The surface this binder covers is a patch of β-strands and adjoining loops on a Cupin 2 conserved barrel domain-containing protein from the Patescibacteria group. It mixes aromatic and aliphatic side chains with polar groups. All structures and binding effects described here are computed predictions, and none is an experimental measurement.

The target sequence: MQDIGTCEVVEIPQGKFYLGESNEIFSQGYLELKPFSSLLIHNRPKGFENLTQVKNSCVMIVFDKPEGSTHKLNEKDKLRIVPEGTWHIHSNPFDKPSITYWYFEGDIRYIVDDIRKNTK

The starting design, an 89-residue minibinder: DNDDEDLDKVLEIAYKFFSRLASFLQELKSKDISLEDIEKIEKALEKLEKDFEEELKNSRLKTVSLDYLEKAFNDNSDHIKELIKKKKQ

The two are predicted to dock like this:
């Protein structure tokens, strides 16, 4: 895991992205979500998304069946997602900030660039 | 365990409504989606918005939980509306 203090910080309405090393093979970083906040529902291109919960808790809802799958991640919990064709939402329905480490196996540099462009 | 007494209900509502939003996103990703199908999604989204408002009204959730669900739903609904607009061009 890249040290969060060495990451590029990008502020978003829901919290912060911490952008780590990103290349044609992998990308890594952190997502900080404010209390009671979530990202947009999305999927990713070919690859595998590996999550490690670092601080407090989050909930990942993965829409892989009609009712979906709900994954509560407490500190040190891990989740591996095959995101292509699998829609999901990363959420913090709790009253404390959530920090999740992400490591994507694949090239998502264009997504990382989009995060930088959509800063508010 | 989390202290939020609303959590189970929040996740139940999120699951029910956001799975429909995800299905709209999946359909809109199709390269071959017809204008007729896009218009069906648009109407279905309007109905889902009304059903979501009614669900929240009846939920007895705390204000913070209502605000969370409402913002998450509206952000995704607005995103879908933007995609619909682009697909109609």
């Amino acid at each position: 895991m890249q040290d969060i203090g060495t990451c590029e910080v990008v502020e978003i309405p829901q919290g912060k992205f911490y952008l780590g090393e990103s290349n044609e093979i992998f990308s890594q970083g952190y997502l900080e979500l404010k209390p009671f906040s979530s990202l947009l529902i999305h999927n990713r291109p070919k690859g595998f998304e590996n999550l490690t919960q670092v601080k407090n808790s989050c909930v990942m809802i993965v829409f892989d069946k009609p009712e979906g799958s709900t994954h509560k991640l407490n500190e040190k919990d891990k989740l591996r997602i095959v995101p292509e064709g699998t829609w999901h939402i990363h959420s913090n329905p709790f009253d404390k900030p959530s920090i999740t480490y992400w490591y994507f196996e694949g090239d998502i540099r264009y997504i990382v660039d989009d995060i930088r462009k959509n800063t508010k | 365990d989390n202290d939020d007494e609303d959590l189970d209900k929040v996740l139940e509502i999120a699951y029910k409504f956001f799975s429909r939003l995800a299905s709209f996103l999946q359909e809109l990703k199709s390269k071959d989606i017809s204008l007729e199908d896009i218009e069906k999604i648009e109407k279905a989204l309007e109905k889902l918005e009304k059903d979501f408002e009614e669900e929240l009204k009846n939920s007895r959730l705390k204000t913070v939980s209502l605000d969370y669900l409402e913002k998450a739903f509206n952000d995704n609904s607005d995103h879908i509306k933007e995609l619909i607009k682009k697909k109609k061009q």

Binder helix 1 lays Y15, F18, A22 and L25 across a hydrophobic area that includes target I41, I61, F63, W87 and I89. On helix 3, V64 and Y68 meet target F36, while N76 hydrogen-bonds to the backbone of target I41. Each mutant is made from the parent sequence, the best design so far, and edits always name binder residues.

A72I versus the parent sequence is predicted to be about equivalent. On helix 3, alanine only grazes target S38, whereas isoleucine rests against it. Binder F18 loses target I41, however, which may offset the added packing.

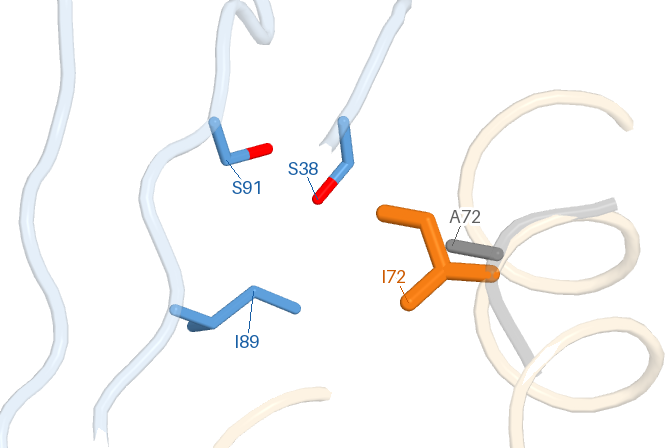
A72I beside target S38, I89 and S91, with the old side chain gray, the new one orange and target residues blue. Dashes in these pictures mark polar contacts in a single prediction; the text follows the consensus of the predictions, so the two can differ.

The predicted outcome of L25->W + K29->R + N76->F is a greatly destabilized complex, with no reliable placement of the binder. In the parent, L25 sits against target I41 and W87, with K29 at the rim. Phenylalanine cannot make the side-chain hydrogen bond of N76, and tryptophan may crowd position 25, but the effects cannot be separated.

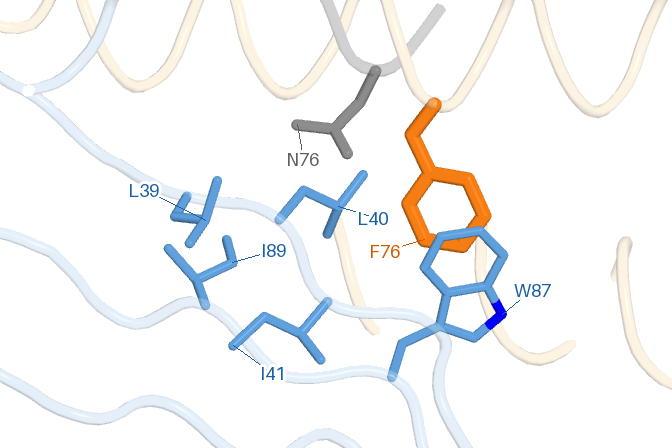
N76->F near target L39, L40, I41, W87 and I89.

Modelled binding after K29->H is about the same. Lysine skims target N43 and W87, and histidine settles against W87, apparently too peripheral a gain to matter. The starting design remains the parent.

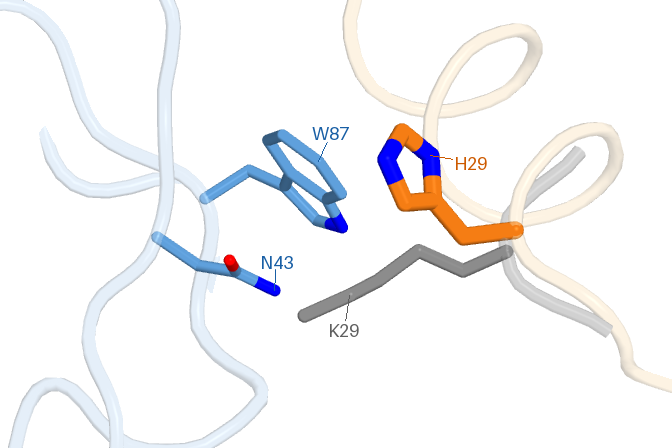
K29->H beside target N43 and W87.

V64->G is predicted to bind more strongly than the parent sequence and is carried forward. Removing this helix 3 side chain nearly abolishes its contact with target F36. Binder Y68 trades target S37 for S91, and binder Y15 gains a hydrogen bond to the backbone of target P66, though helix 1 loses some packing. Less bulk may let the binder seat itself better.

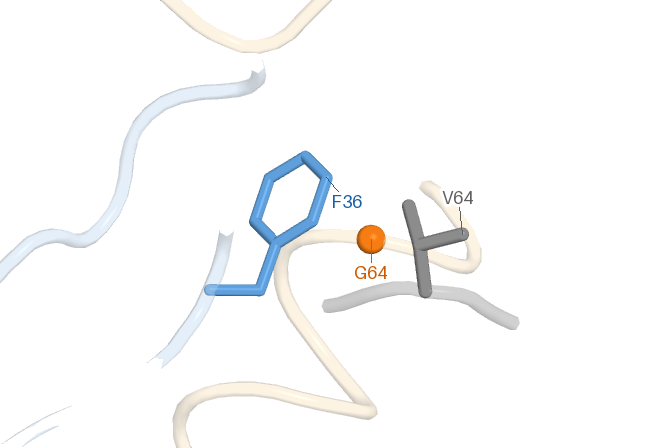
V64->G beside target F36.

A22->V leaves the computed stability of the complex essentially unchanged. Valine keeps alanine's contacts with target F63 and W87 and adds I41, while binder Q26 stops packing against W87. A slightly larger hydrophobic group seems to fit without benefit.

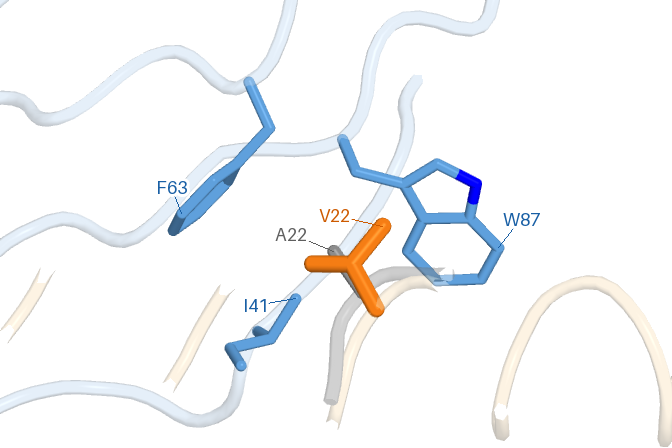
A22->V among target I41, F63 and W87.

Predicted binding after L7->D + Y68->H + N76->V is far weaker, and no dependable bound structure emerges. The parent's L7 leans on target F94, a poor neighbor for a charge. Its Y68 spans target F36, S91 and P93 and hydrogen-bonds to S91, which the shorter histidine may not reach. Valine cannot reproduce the N76 bond to target I41. Any of these could contribute.

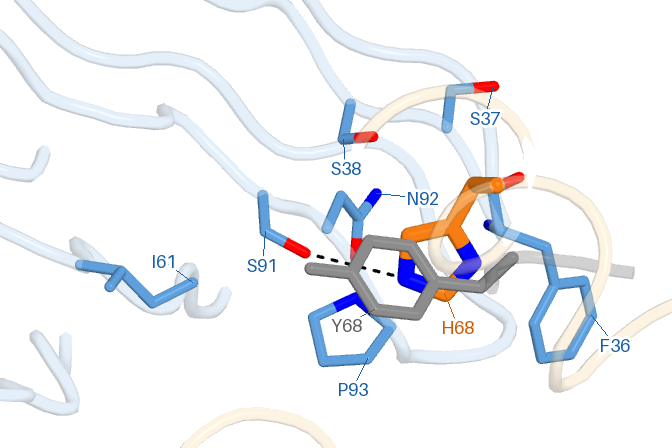
Y68->H near target F36, S91, N92 and P93.

Against the parent sequence, D4->Y + F18->N + K71->L is modelled as far weaker, again without a trustworthy placement. The parent's loop residue D4 has no lasting contact, and K71 only brushes target F36 and S37. F18 nestles against target F63 and I89, so making it small and polar is the likeliest cause, though an unproven one.

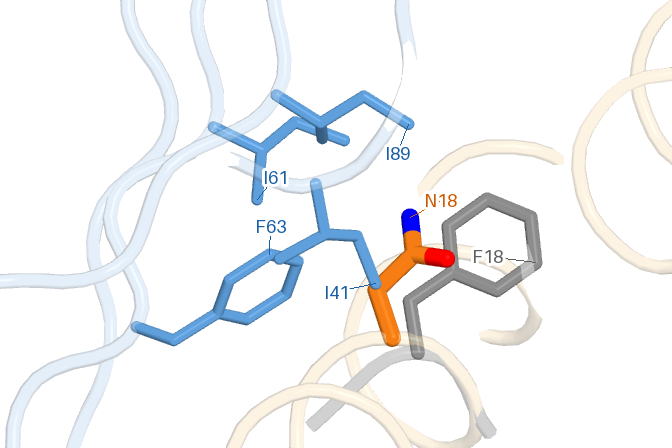
F18->N, overlaid on the parent's pose, with target I41, I61, F63 and I89.

In the prediction, A22->P + G64->K + K71->Y severely destabilizes the complex. P22 touches target I41, F63 and W87, K64 restores packing against target F36, and Y71 hardly reaches target P13 and Q14. Meanwhile binder F18 loses target F63, and binder L21 and L25 lose target I41. Proline, which lacks a backbone NH, may distort helix 1, and renewed bulk at position 64 may also cost something.

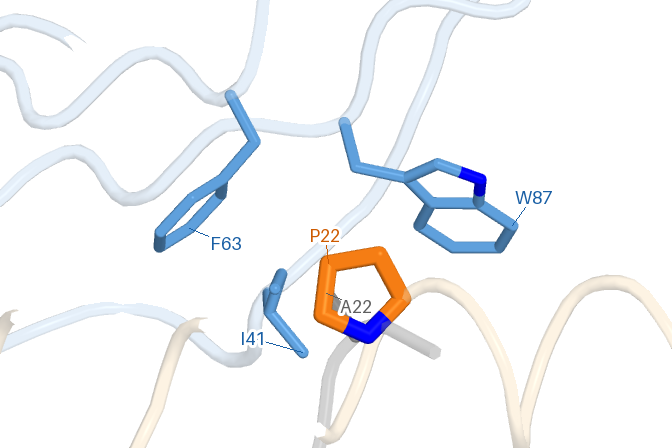
A22->P among target I41, F63 and W87.

Binding after Q26->R + K71->N + D75->Q is predicted to be stronger, and all three edits join the parent sequence. R26 still lies against target W87 but gives up glutamine's hydrogen bond. On helix 3, two marginal residues now engage. N71 hydrogen-bonds to the backbone of target F36, while Q75 bonds to target Q14 and S38 and the backbone of S38 and L39, and rests on L40. Amides both donate and accept hydrogen bonds, which plausibly suits this exposed strand, although no single edit can take the credit.

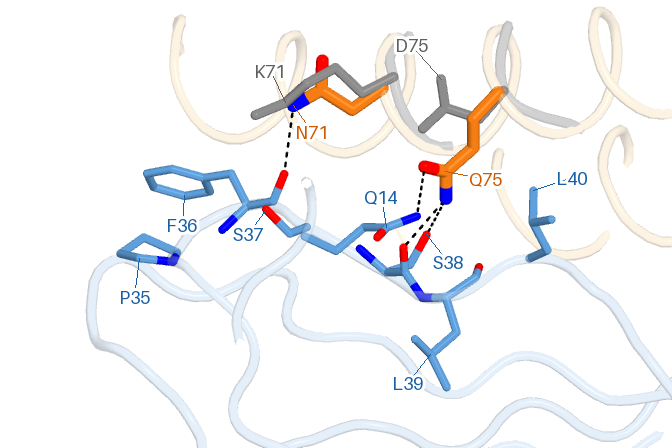
D75->Q and K71->N along target Q14, F36, S38, L39 and L40.

N2->E + S34->T + E36->K is computed to be roughly equivalent to the parent sequence. Positions 2 and 34 lie in loops and 36 in helix 2, and none holds a contact with the target before or after.

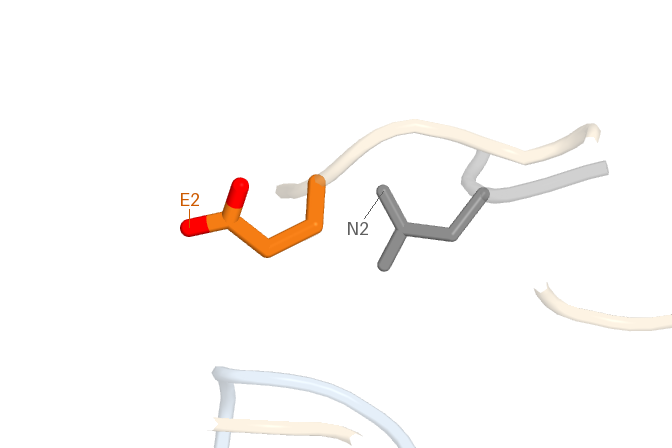
N2->E, with the old binder overlaid on the new pose and no target residue close enough to draw.

The expected outcome of E12->K + S30->D + N58->D is a complex of much the same stability. Neither the old nor the new side chains, in helix 1, a loop and helix 2, engage the target, which probably explains why the charge changes are tolerated.

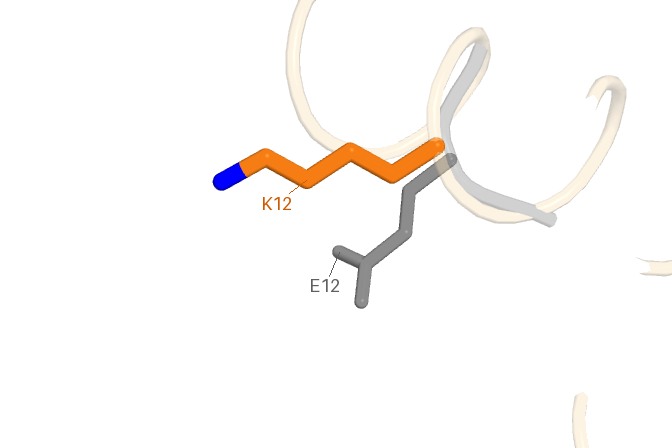
E12->K, with no target residue near enough to show.

Modelled binding after F18->Y + L21->F + A22->S is far weaker. Y18 keeps target F63 and I89, F21 keeps target I41, and position 22 shifts from target F63 to W87, while binder L25 loses I41. These modest changes hardly explain so large a drop. Hydroxyls may be costly to bury here, or the larger side chains may crowd each other.

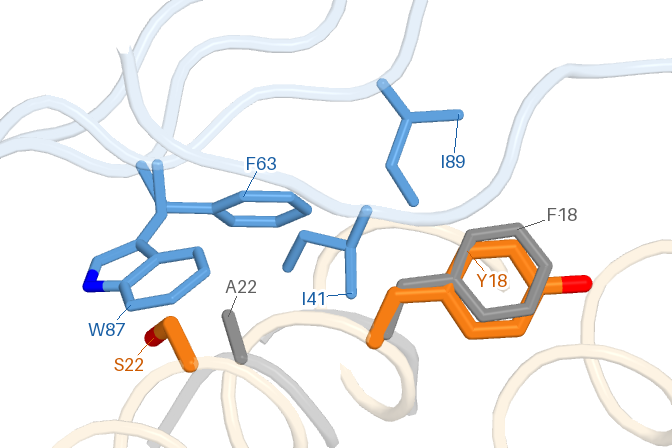
F18->Y and A22->S against target I41, F63, W87 and I89.

E54->K + Y68->W + Q75->D is predicted to bind more weakly than the parent sequence. Position 54, on helix 2, stays out of contact. W68 covers much the same area as tyrosine but loses the hydrogen bond to target S91. The shorter, charged D75 loses all of glutamine's hydrogen bonds, and binder N71 loses its bond to target F36. A new bond from binder S65 to the backbone of target P93 apparently does not compensate.

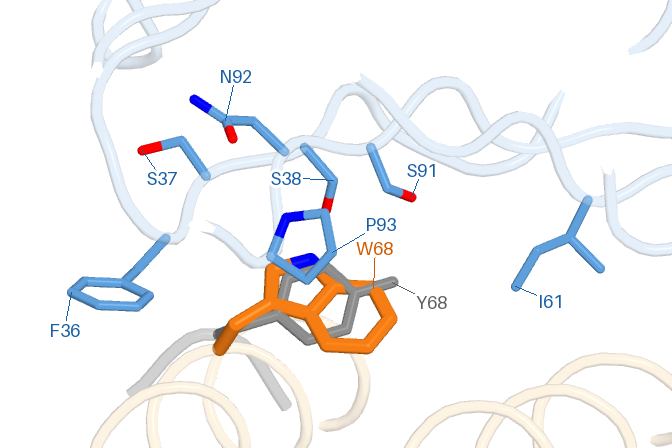
Y68->W near target F36, S37, S91 and P93.

K40->R leaves the modelled complex about as stable as before. The edit preserves a positive charge on helix 2, where neither side chain makes lasting contact with the target.

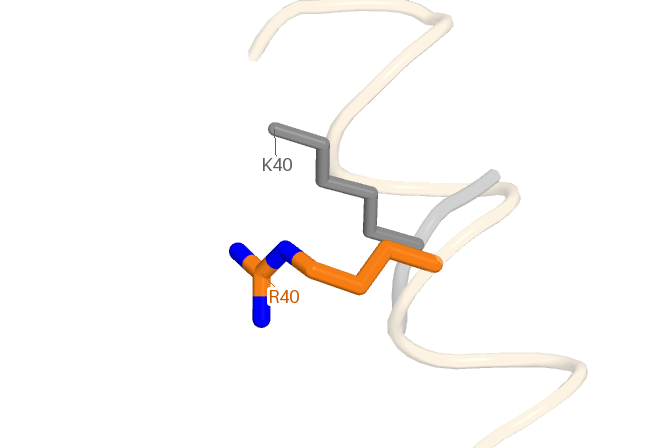
K40->R, with no target residue within drawing range.

Computed binding after L7->M + Q75->M + N76->D is weaker. M7 keeps target F94 and adds P93, and D76 retains asparagine's packing and its bond to the backbone of target I41. M75 lies against target Q14, L39 and L40 but makes no hydrogen bonds, and the bond from binder N71 again disappears. This suggests that packing cannot replace glutamine's polar contacts, though the other edits may contribute.

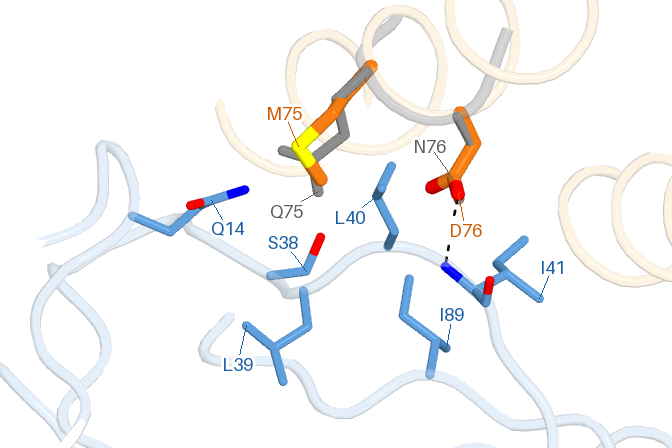
Q75->M and N76->D beside target Q14, S38, L39, L40 and I41.

E12->K alone is predicted to be about equivalent to the parent sequence. As before, neither glutamate nor lysine at this helix 1 position holds on to the target.

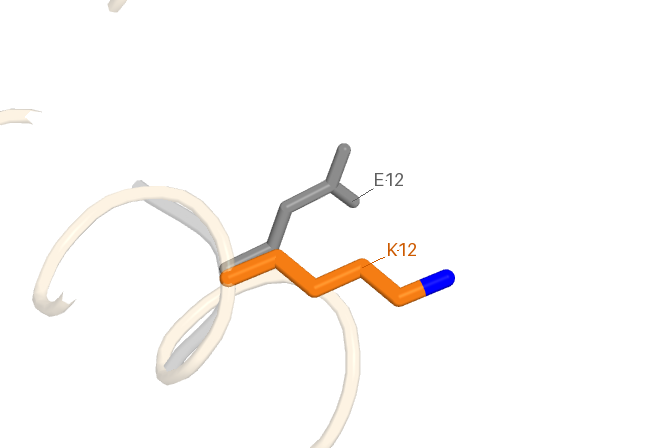
E12->K on the binder, with no target residue close enough to appear.

The best design overall carries Q26->R + V64->G + K71->N + D75->Q and is predicted to bind more strongly than the start: DNDDEDLDKVLEIAYKFFSRLASFLRELKSKDISLEDIEKIEKALEKLEKDFEEELKNSRLKTGSLDYLENAFNQNSDHIKELIKKKKQ

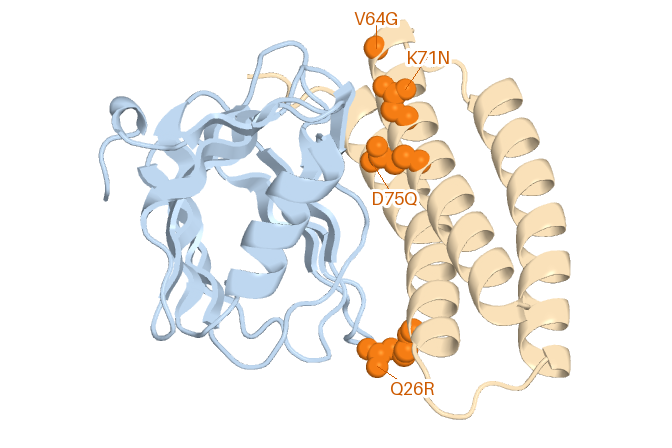
The whole final complex, with the target pale blue, the binder pale orange and side chains that differ from the start as orange spheres.

The predictions favor a binder with two kinds of contact surface. Helix 1 supplies hydrophobic packing: L7 on target F94, Y15 and F18 around target F63, L21 and L25 on target I41, and a small nonpolar residue, alanine or valine, at 22. Helix 3 supplies hydrogen bonds, with tyrosine at 68 reaching target S91 and amides at 71, 75 and 76 following the target backbone from F36 to I41. Glycine is favored over valine at 64.

Edits away from the interface make little predicted difference, and extra packing alone brings no reliable gain. The changes to avoid, all inferred from combined edits, are proline, polar groups or much added bulk in the hydrophobic face of helix 1, and side chains that sacrifice the hydrogen bonds at binder positions 68, 75 or 76.